The target was the DUF3077 domain-containing protein from Pseudomonas.

Target sequence: MTTDHDLKTVGKTLFGRYDAENIPLFSVSAGVSIEEALEHASCLMGCVRELTLVDSMGDEADVRVWSAHYLGEMAKAIIDDVTIGLKHSRTRP

Starting antibody Fv: VH: EVQLVQSGAEVKKPGSSVKVSCKASGGTFRGYTVSWVRQAPGQGLEWMGGYLSAFLLLNYAQKFQGRVTITADESTSTAYMELSSLRSEDTAVYYCARNEPGFLIRLVDAEEYSDYWGQGTLVTVSS VL: DIQMTQSPSSLSASVGDRVTITCRASQSVSRYLNWYQQKPGKAPKLLIYDASSLASGVPSRFSGSGSGTDFTLTISSLQPEDFATYYCQQHYTFLYTFGQGTKLEIK

All structures and all changes in binding described here were computed predictions, not measurements.

## Round 1: H:L104 and H:I105

The first swaps were H:L104->A and H:I105->M, both in CDR-H3. (H: and L: mark the antibody's heavy and light chains, each numbered sequentially; unprefixed residues are the target's.) H:L104 had packed against V32, A37, H40 and I78 and hydrogen-bonded to S29 through its backbone, while H:I105 lay against F15 and F26.

The pair made predicted binding far weaker, and no reliable pose emerged. Alanine probably left much of the leucine's space empty, though the more flexible methionine may also have contributed.

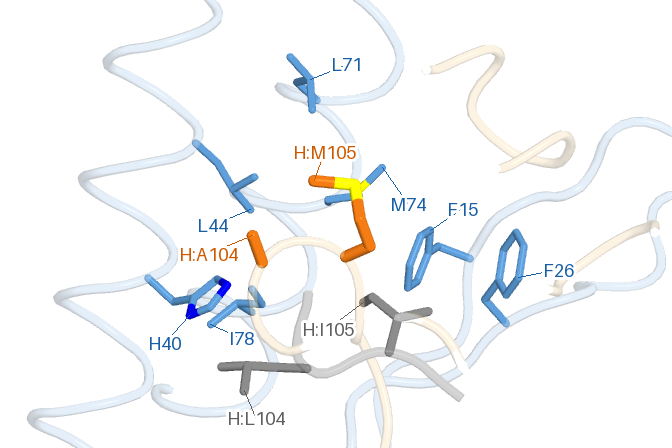
H:L104->A and H:I105->M are laid onto the earlier pose near F15, F26, H40 and I78, with old side chains gray, new ones orange and target residues blue. Only one of the repeated predictions is pictured each time, with dashes for its possible hydrogen bonds; the text goes by what most predictions agree on, which may be fewer bonds.

## Round 2: H:R30 and H:L104

H:R30->G changed a CDR-H1 arginine that formed a salt bridge with D19, and H:L104->Q changed the leucine beside V32 and I78.

Given these swaps, the model expected greatly diminished binding and could not place the antibody with confidence. Glycine removed the charge and glutamine brought a polar amide to a largely nonpolar site; either could have been costly.

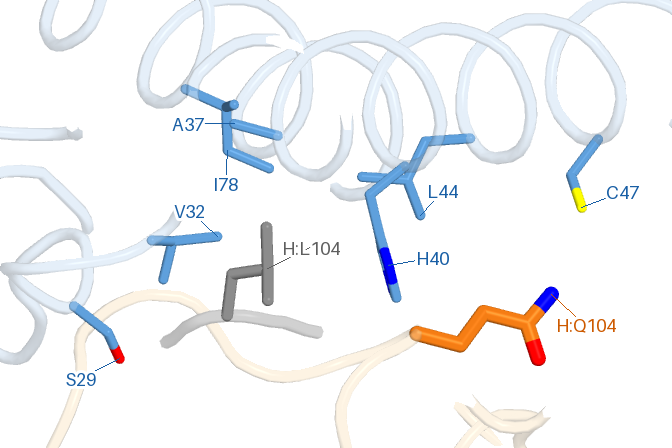
H:L104->Q is laid onto the earlier pose among S29, V32, A37, H40 and I78.

## Round 3: H:F55 and H:R106

H:F55->Y was paired with H:R106->F. The CDR-H2 phenylalanine had nestled among Y18, F26, Y70 and M74, and the arginine had made a backbone-to-backbone hydrogen bond with S27, on a target strand.

With both introduced, predicted affinity fell sharply, leaving the pose uncertain. The added hydroxyl may have lacked room or a partner, or an aromatic ring may have disturbed the pairing with the strand.

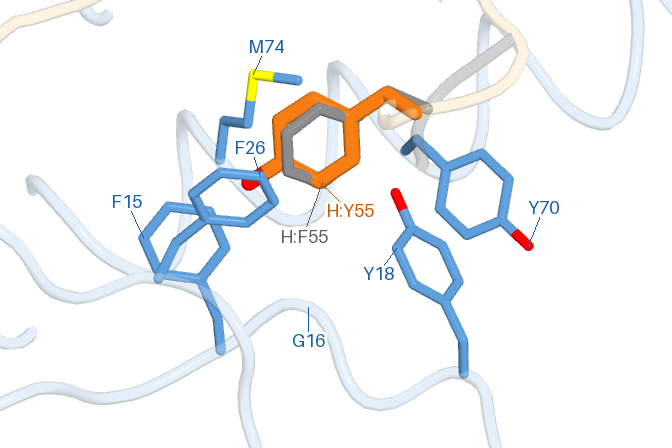
H:F55->Y is shown with F15, Y18, F26, Y70 and M74.

## Round 4: H:L57 and H:L104

Next came H:L57->P, at a CDR-H2 residue resting on the helical L71, and H:L104->F, at the leucine contacting A37, H40 and I78.

Following these swaps, the target was predicted to be bound far worse than by the running best, still the starting design. No dependable pose was found. Proline could have distorted CDR-H2, and phenylalanine, although nonpolar, may have been too bulky for the leucine's place.

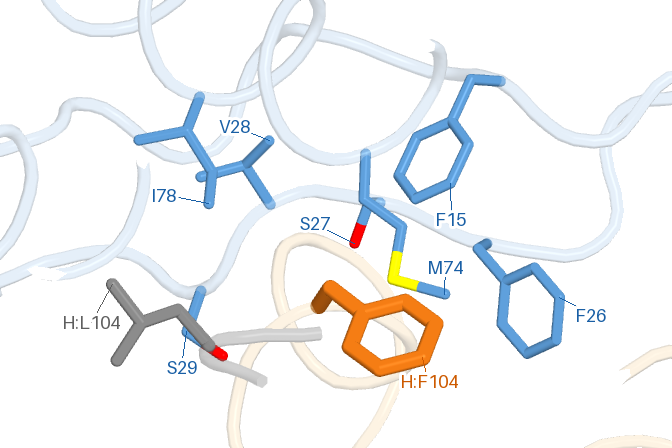
H:L104->F is laid onto the earlier pose near F26, V28, S29 and I78.

## Round 5: H:A54 and H:R106

H:A54->I enlarged a CDR-H2 residue that touched F26, and H:R106->K changed the arginine whose backbone paired with S27.

Together they made predicted binding stronger, and both entered the running best. H:I54 reached Y18 as well as F26, and H:K106 kept the backbone bond, although a salt bridge between L:R31 and E36 disappeared. Extra nonpolar contact with the aromatic rings was a plausible cause, but neither swap was tested alone.

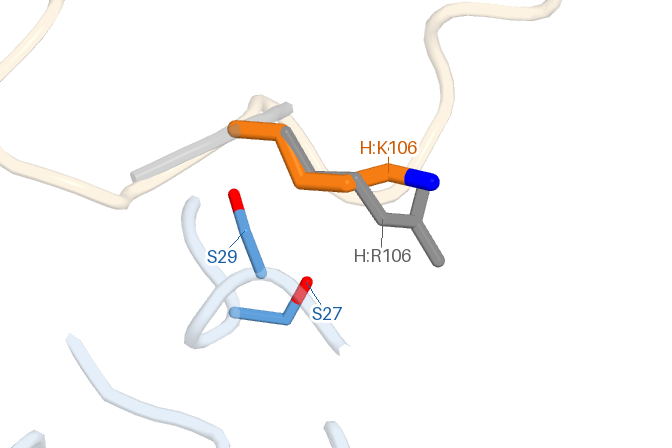
H:R106->K is shown beside S27 and S29.

## Round 6: H:L107 and L:Y32

H:L107->F altered a CDR-H3 leucine lying against L25 and F26. L:Y32->K altered a CDR-L1 tyrosine that both packed against and hydrogen-bonded to E36.

Given the pair, the model expected diminished binding. H:F107 touched only F26, a contact that H:I54 lost. L:K32 found no lasting partner, even though its charge complemented E36. Reduced packing on either chain could have explained the decline.

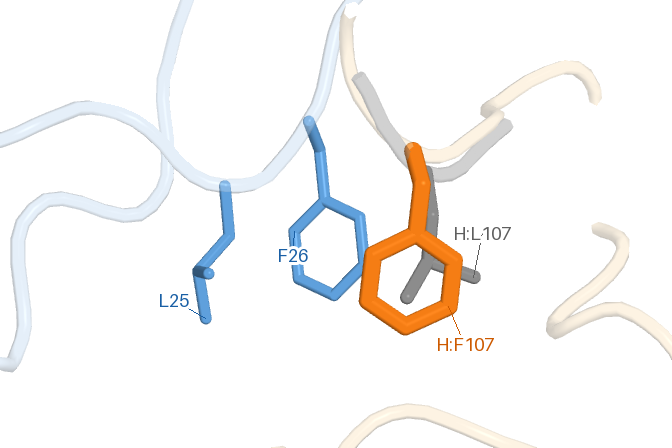
H:L107->F is shown with L25 and F26.

## Round 7: H:L107

H:L107->F was then made alone, again replacing the leucine that contacted L25 and F26.

With it introduced, predicted affinity fell. The ring again kept F26 and lost L25, so this swap was enough to do harm without the light-chain change. A flat ring apparently fitted here less well than a branched aliphatic side chain.

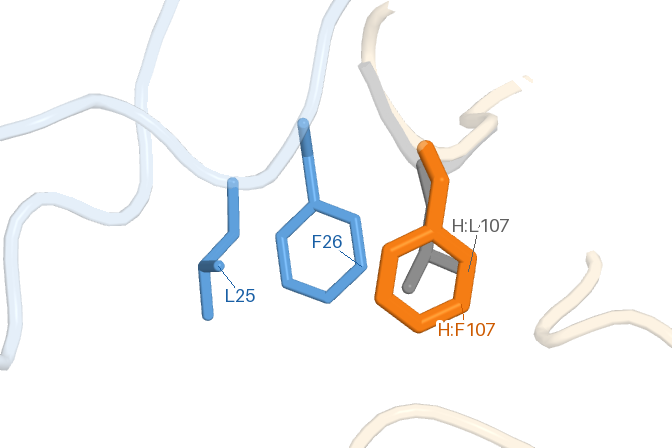
The lone H:L107->F swap is shown beside L25 and F26.

## Round 8: H:L107 and L:Y92

H:L107->A shortened the same leucine. It came with L:Y92->S in CDR-L3, where the tyrosine had leaned on E36 and hydrogen-bonded to E39, both on a target helix.

Following these swaps, the target was expected to be bound far worse than by the running best, and the pose became unreliable. Two large side chains had been cut back at once, probably removing support at separate patches.

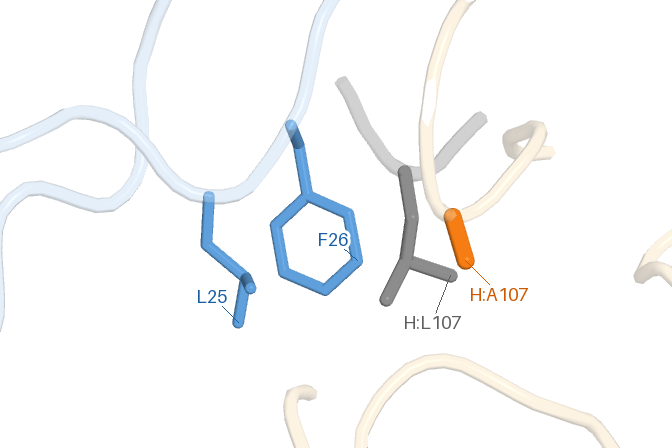
H:L107->A is laid onto the earlier pose next to L25 and F26.

## Round 9: H:F55

H:F55->L replaced the phenylalanine that, in the running best, contacted F26, Y70 and M74.

The swap made predicted binding stronger and was carried forward. H:L55 packed against Y18, F26 and Y70, while its neighbours also gained contacts, H:I54 with L25 and H:L56 with Y70. The smaller, still nonpolar side chain probably let CDR-H2 settle more closely among the target's rings.

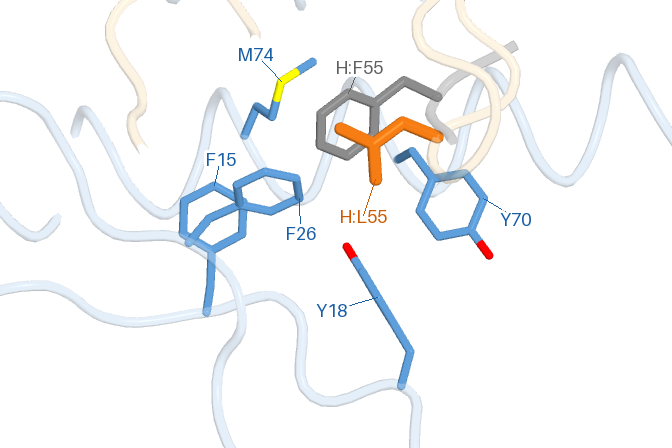
H:F55->L is shown among Y18, F26, Y70 and M74.

## Round 10: H:L56 and H:L104

H:L56->W was combined with H:L104->Q. H:L56 had lain against W66 and Y70, with its backbone hydrogen-bonded to S67, and H:L104 still occupied the site lined by V32, A37, H40 and I78.

Given these swaps, the model expected much diminished binding and offered no trustworthy pose. Tryptophan may have crowded the helix. Still, every variant lacking H:L104 had fared very poorly, which suggested a need for leucine there, although each had carried a second swap.

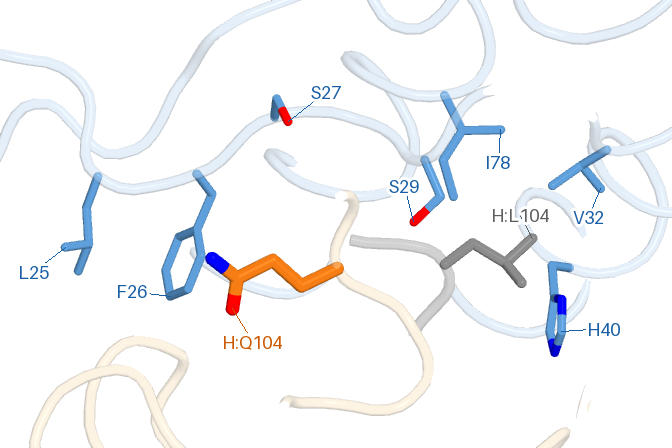
H:L104->Q is laid onto the earlier pose near S29, V32, H40 and I78.

## Round 11: L:Y32 and L:T93

L:Y32->S and L:T93->N changed two peripheral residues. By now the tyrosine only grazed the target's V32, and the CDR-L3 threonine had no consistent contact.

With both introduced, predicted affinity rose, and they joined the running best. L:S32 made no lasting contact, and L:N93 only brushed H40, C43, L44 and C47. Elsewhere, H:L57 gained packing with S67, H:F103 with H40 and L:R31 with E36. H:I54 lost F26, and H:L56 lost both Y70 and its bond to S67. The gain may have come from this resettling, since the new residues' own contacts hardly explained it.

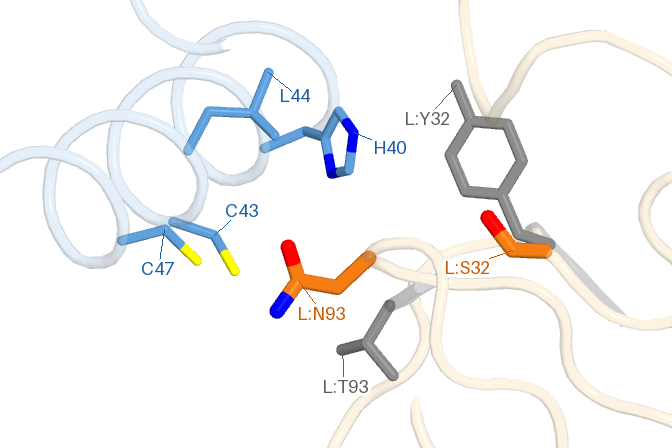
L:T93->N and L:Y32->S are shown with H40, C43, L44 and C47, the old binder laid onto the new pose.

## Round 12: H:L52 and H:L55

H:L52->R changed a CDR-H2 residue in marginal contact with M74, and H:L55->Y changed the leucine now packed against Y18 and Y70.

Following the pair, the target was predicted to be bound far worse than by the running best, with no convincing pose. A charge near M74 may have been unfavorable. Tyrosine at H:55 had also featured in the decline of round 3, again with a partner, so its bulk and hydroxyl remained suspects only.

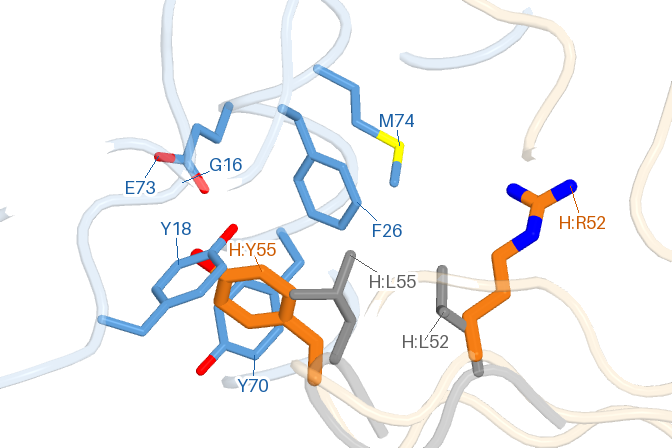
H:L55->Y and H:L52->R are laid onto the earlier pose near Y18, F26, Y70 and M74.

## Round 13: H:P101

H:P101->K replaced a CDR-H3 proline that rested against F26.

The swap made predicted binding far weaker. Lysine still touched F26, and H:I105 even gained a contact with I78, so the contacts did not account for the result. Proline may have helped hold the loop in shape, or the new charge may have suited these nonpolar surroundings poorly.

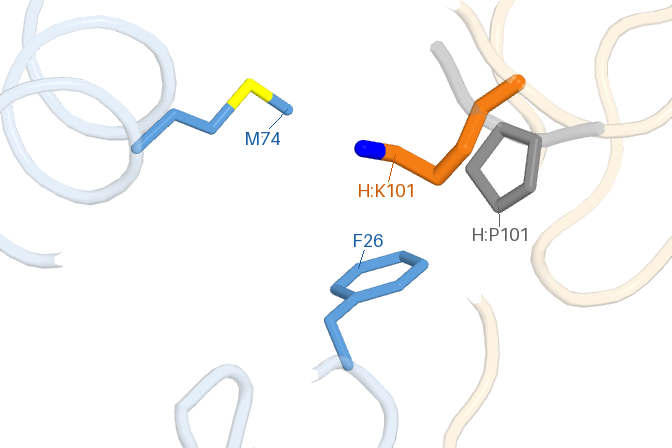
H:P101->K is shown with F26 and M74.

## Round 14: H:L107

H:L107->Q put an amide in place of the leucine, whose remaining contact was F26.

Given this swap, the model expected severely diminished binding and could not settle on a pose. Glutamine is close to leucine in size, so polarity was the likely problem. Together with the milder loss from phenylalanine, this suggested that the position needed both nonpolar character and a leucine-like shape.

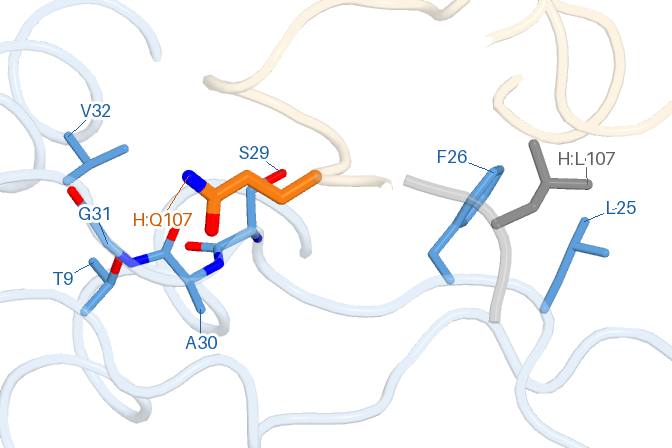
H:L107->Q is laid onto the earlier pose near T9, L25 and F26.

## Round 15: H:L55

H:L55->V shortened the side chain lying against Y18 and Y70.

With valine introduced, predicted affinity held about steady, and the running best kept its leucine. H:V55 reached both tyrosines, while at E36 a hydrogen bond from L:S30 appeared and packing by L:R31 was lost. The site seemed content with either compact aliphatic residue.

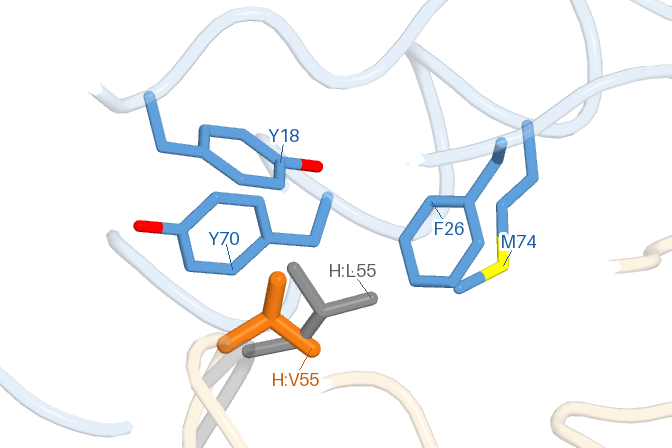
H:L55->V is shown among Y18, F26, Y70 and M74.

## Round 16: H:L57 and H:I105

H:L57->F and H:I105->W brought in two aromatic side chains. The leucine had contacted S67 and L71, and the isoleucine had sat among F15, F26 and M74.

Following these swaps, the target was expected to be bound far worse than by the running best, and no pose was credible. One or both rings may have overfilled spaces that the smaller residues already occupied.

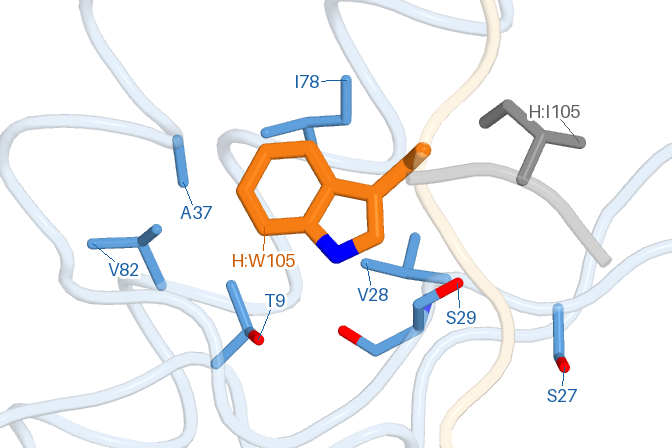
H:I105->W is laid onto the earlier pose near V28, S29, A37 and I78.

## Round 17: H:I54 and H:K106

H:I54->A restored the original alanine where isoleucine touched Y18 and L25. H:K106->L changed the lysine whose backbone bonded to S27.

The pair made predicted binding far weaker and left the pose in doubt. Alanine probably gave up useful packing, but the starting design had bound with it in the model, so suspicion also fell on H:L106. As with phenylalanine in round 3, a nonpolar residue may have been a poor substitute for a long, basic one.

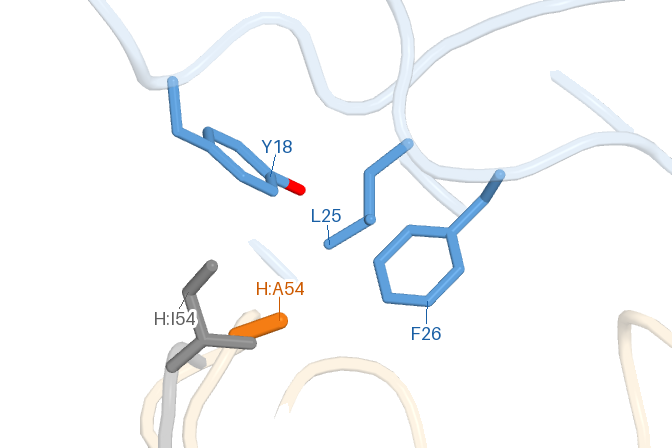
H:I54->A is laid onto the earlier pose beside Y18, L25 and F26.

## Round 18: H:L57 and L:S28

H:L57->D placed an acid where leucine met S67 and L71. L:S28->R lengthened a CDR-L1 residue that only skimmed E39.

Given these swaps, the model expected greatly diminished binding. Neither new residue held a contact, and the pose shifted, parting H:I54 from L25, H:L55 from Y70 and H:I105 from M74. A carboxylate beside the nonpolar L71 was the likelier cause, though the arginine could not be excluded.

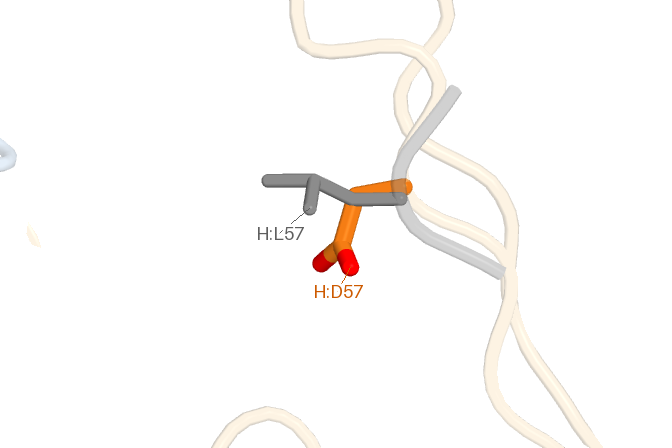
H:L57->D is shown with the old binder laid onto the new pose, no target residue being close enough to draw.

## The final design

The best design overall was that of round 11, carrying H:A54->I, H:F55->L, H:R106->K, L:Y32->S and L:T93->N. It was predicted to bind far better than the start, through a confidently modelled interface.

Final sequence: VH: EVQLVQSGAEVKKPGSSVKVSCKASGGTFRGYTVSWVRQAPGQGLEWMGGYLSILLLLNYAQKFQGRVTITADESTSTAYMELSSLRSEDTAVYYCARNEPGFLIKLVDAEEYSDYWGQGTLVTVSS VL: DIQMTQSPSSLSASVGDRVTITCRASQSVSRSLNWYQQKPGKAPKLLIYDASSLASGVPSRFSGSGSGTDFTLTISSLQPEDFATYYCQQHYNFLYTFGQGTKLEIK

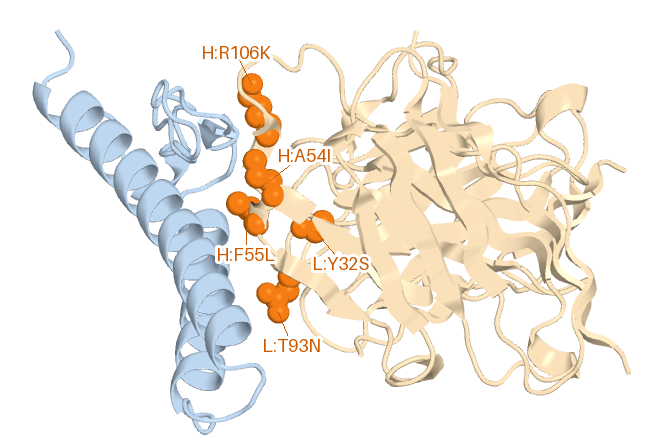
The final complex is shown with the target pale blue, the binder pale orange and side chains that differ from the start as orange spheres.

## What the target wanted

The predictions favored a CDR-H3 running along the target from L25 to S29, with backbone hydrogen bonds from H:V108 to L25, H:K106 to S27 and H:L104 to S29. Nonpolar side chains flanked these bonds: H:P101, H:I105, H:L107 and H:V108 gathered around F26, while H:L104 met V32, A37, H40 and I78. Single swaps supported proline at H:101 and leucine at H:107. The case for H:L104, H:I105 and a basic residue at H:106 rested on paired swaps.

In CDR-H2, the predictions favored aliphatic side chains: isoleucine at H:54 against Y18 and L25, leucine or valine at H:55 against Y18 and Y70, and leucine at H:57 against L71. The light chain completed the site, with L:Y92 on H40 and C43, L:F94 on L71 and M74, and L:R31 and the framework residue L:S67 at E36. It accepted small polar residues at L:32 and L:93.

The changes to avoid, by these predictions, were charges or amides in the nonpolar contacts, aromatic rings in place of fitted aliphatic residues, and trimming the packing residues to alanine. Even where the target presented rings of its own, the model preferred medium-sized aliphatic side chains of matching shape.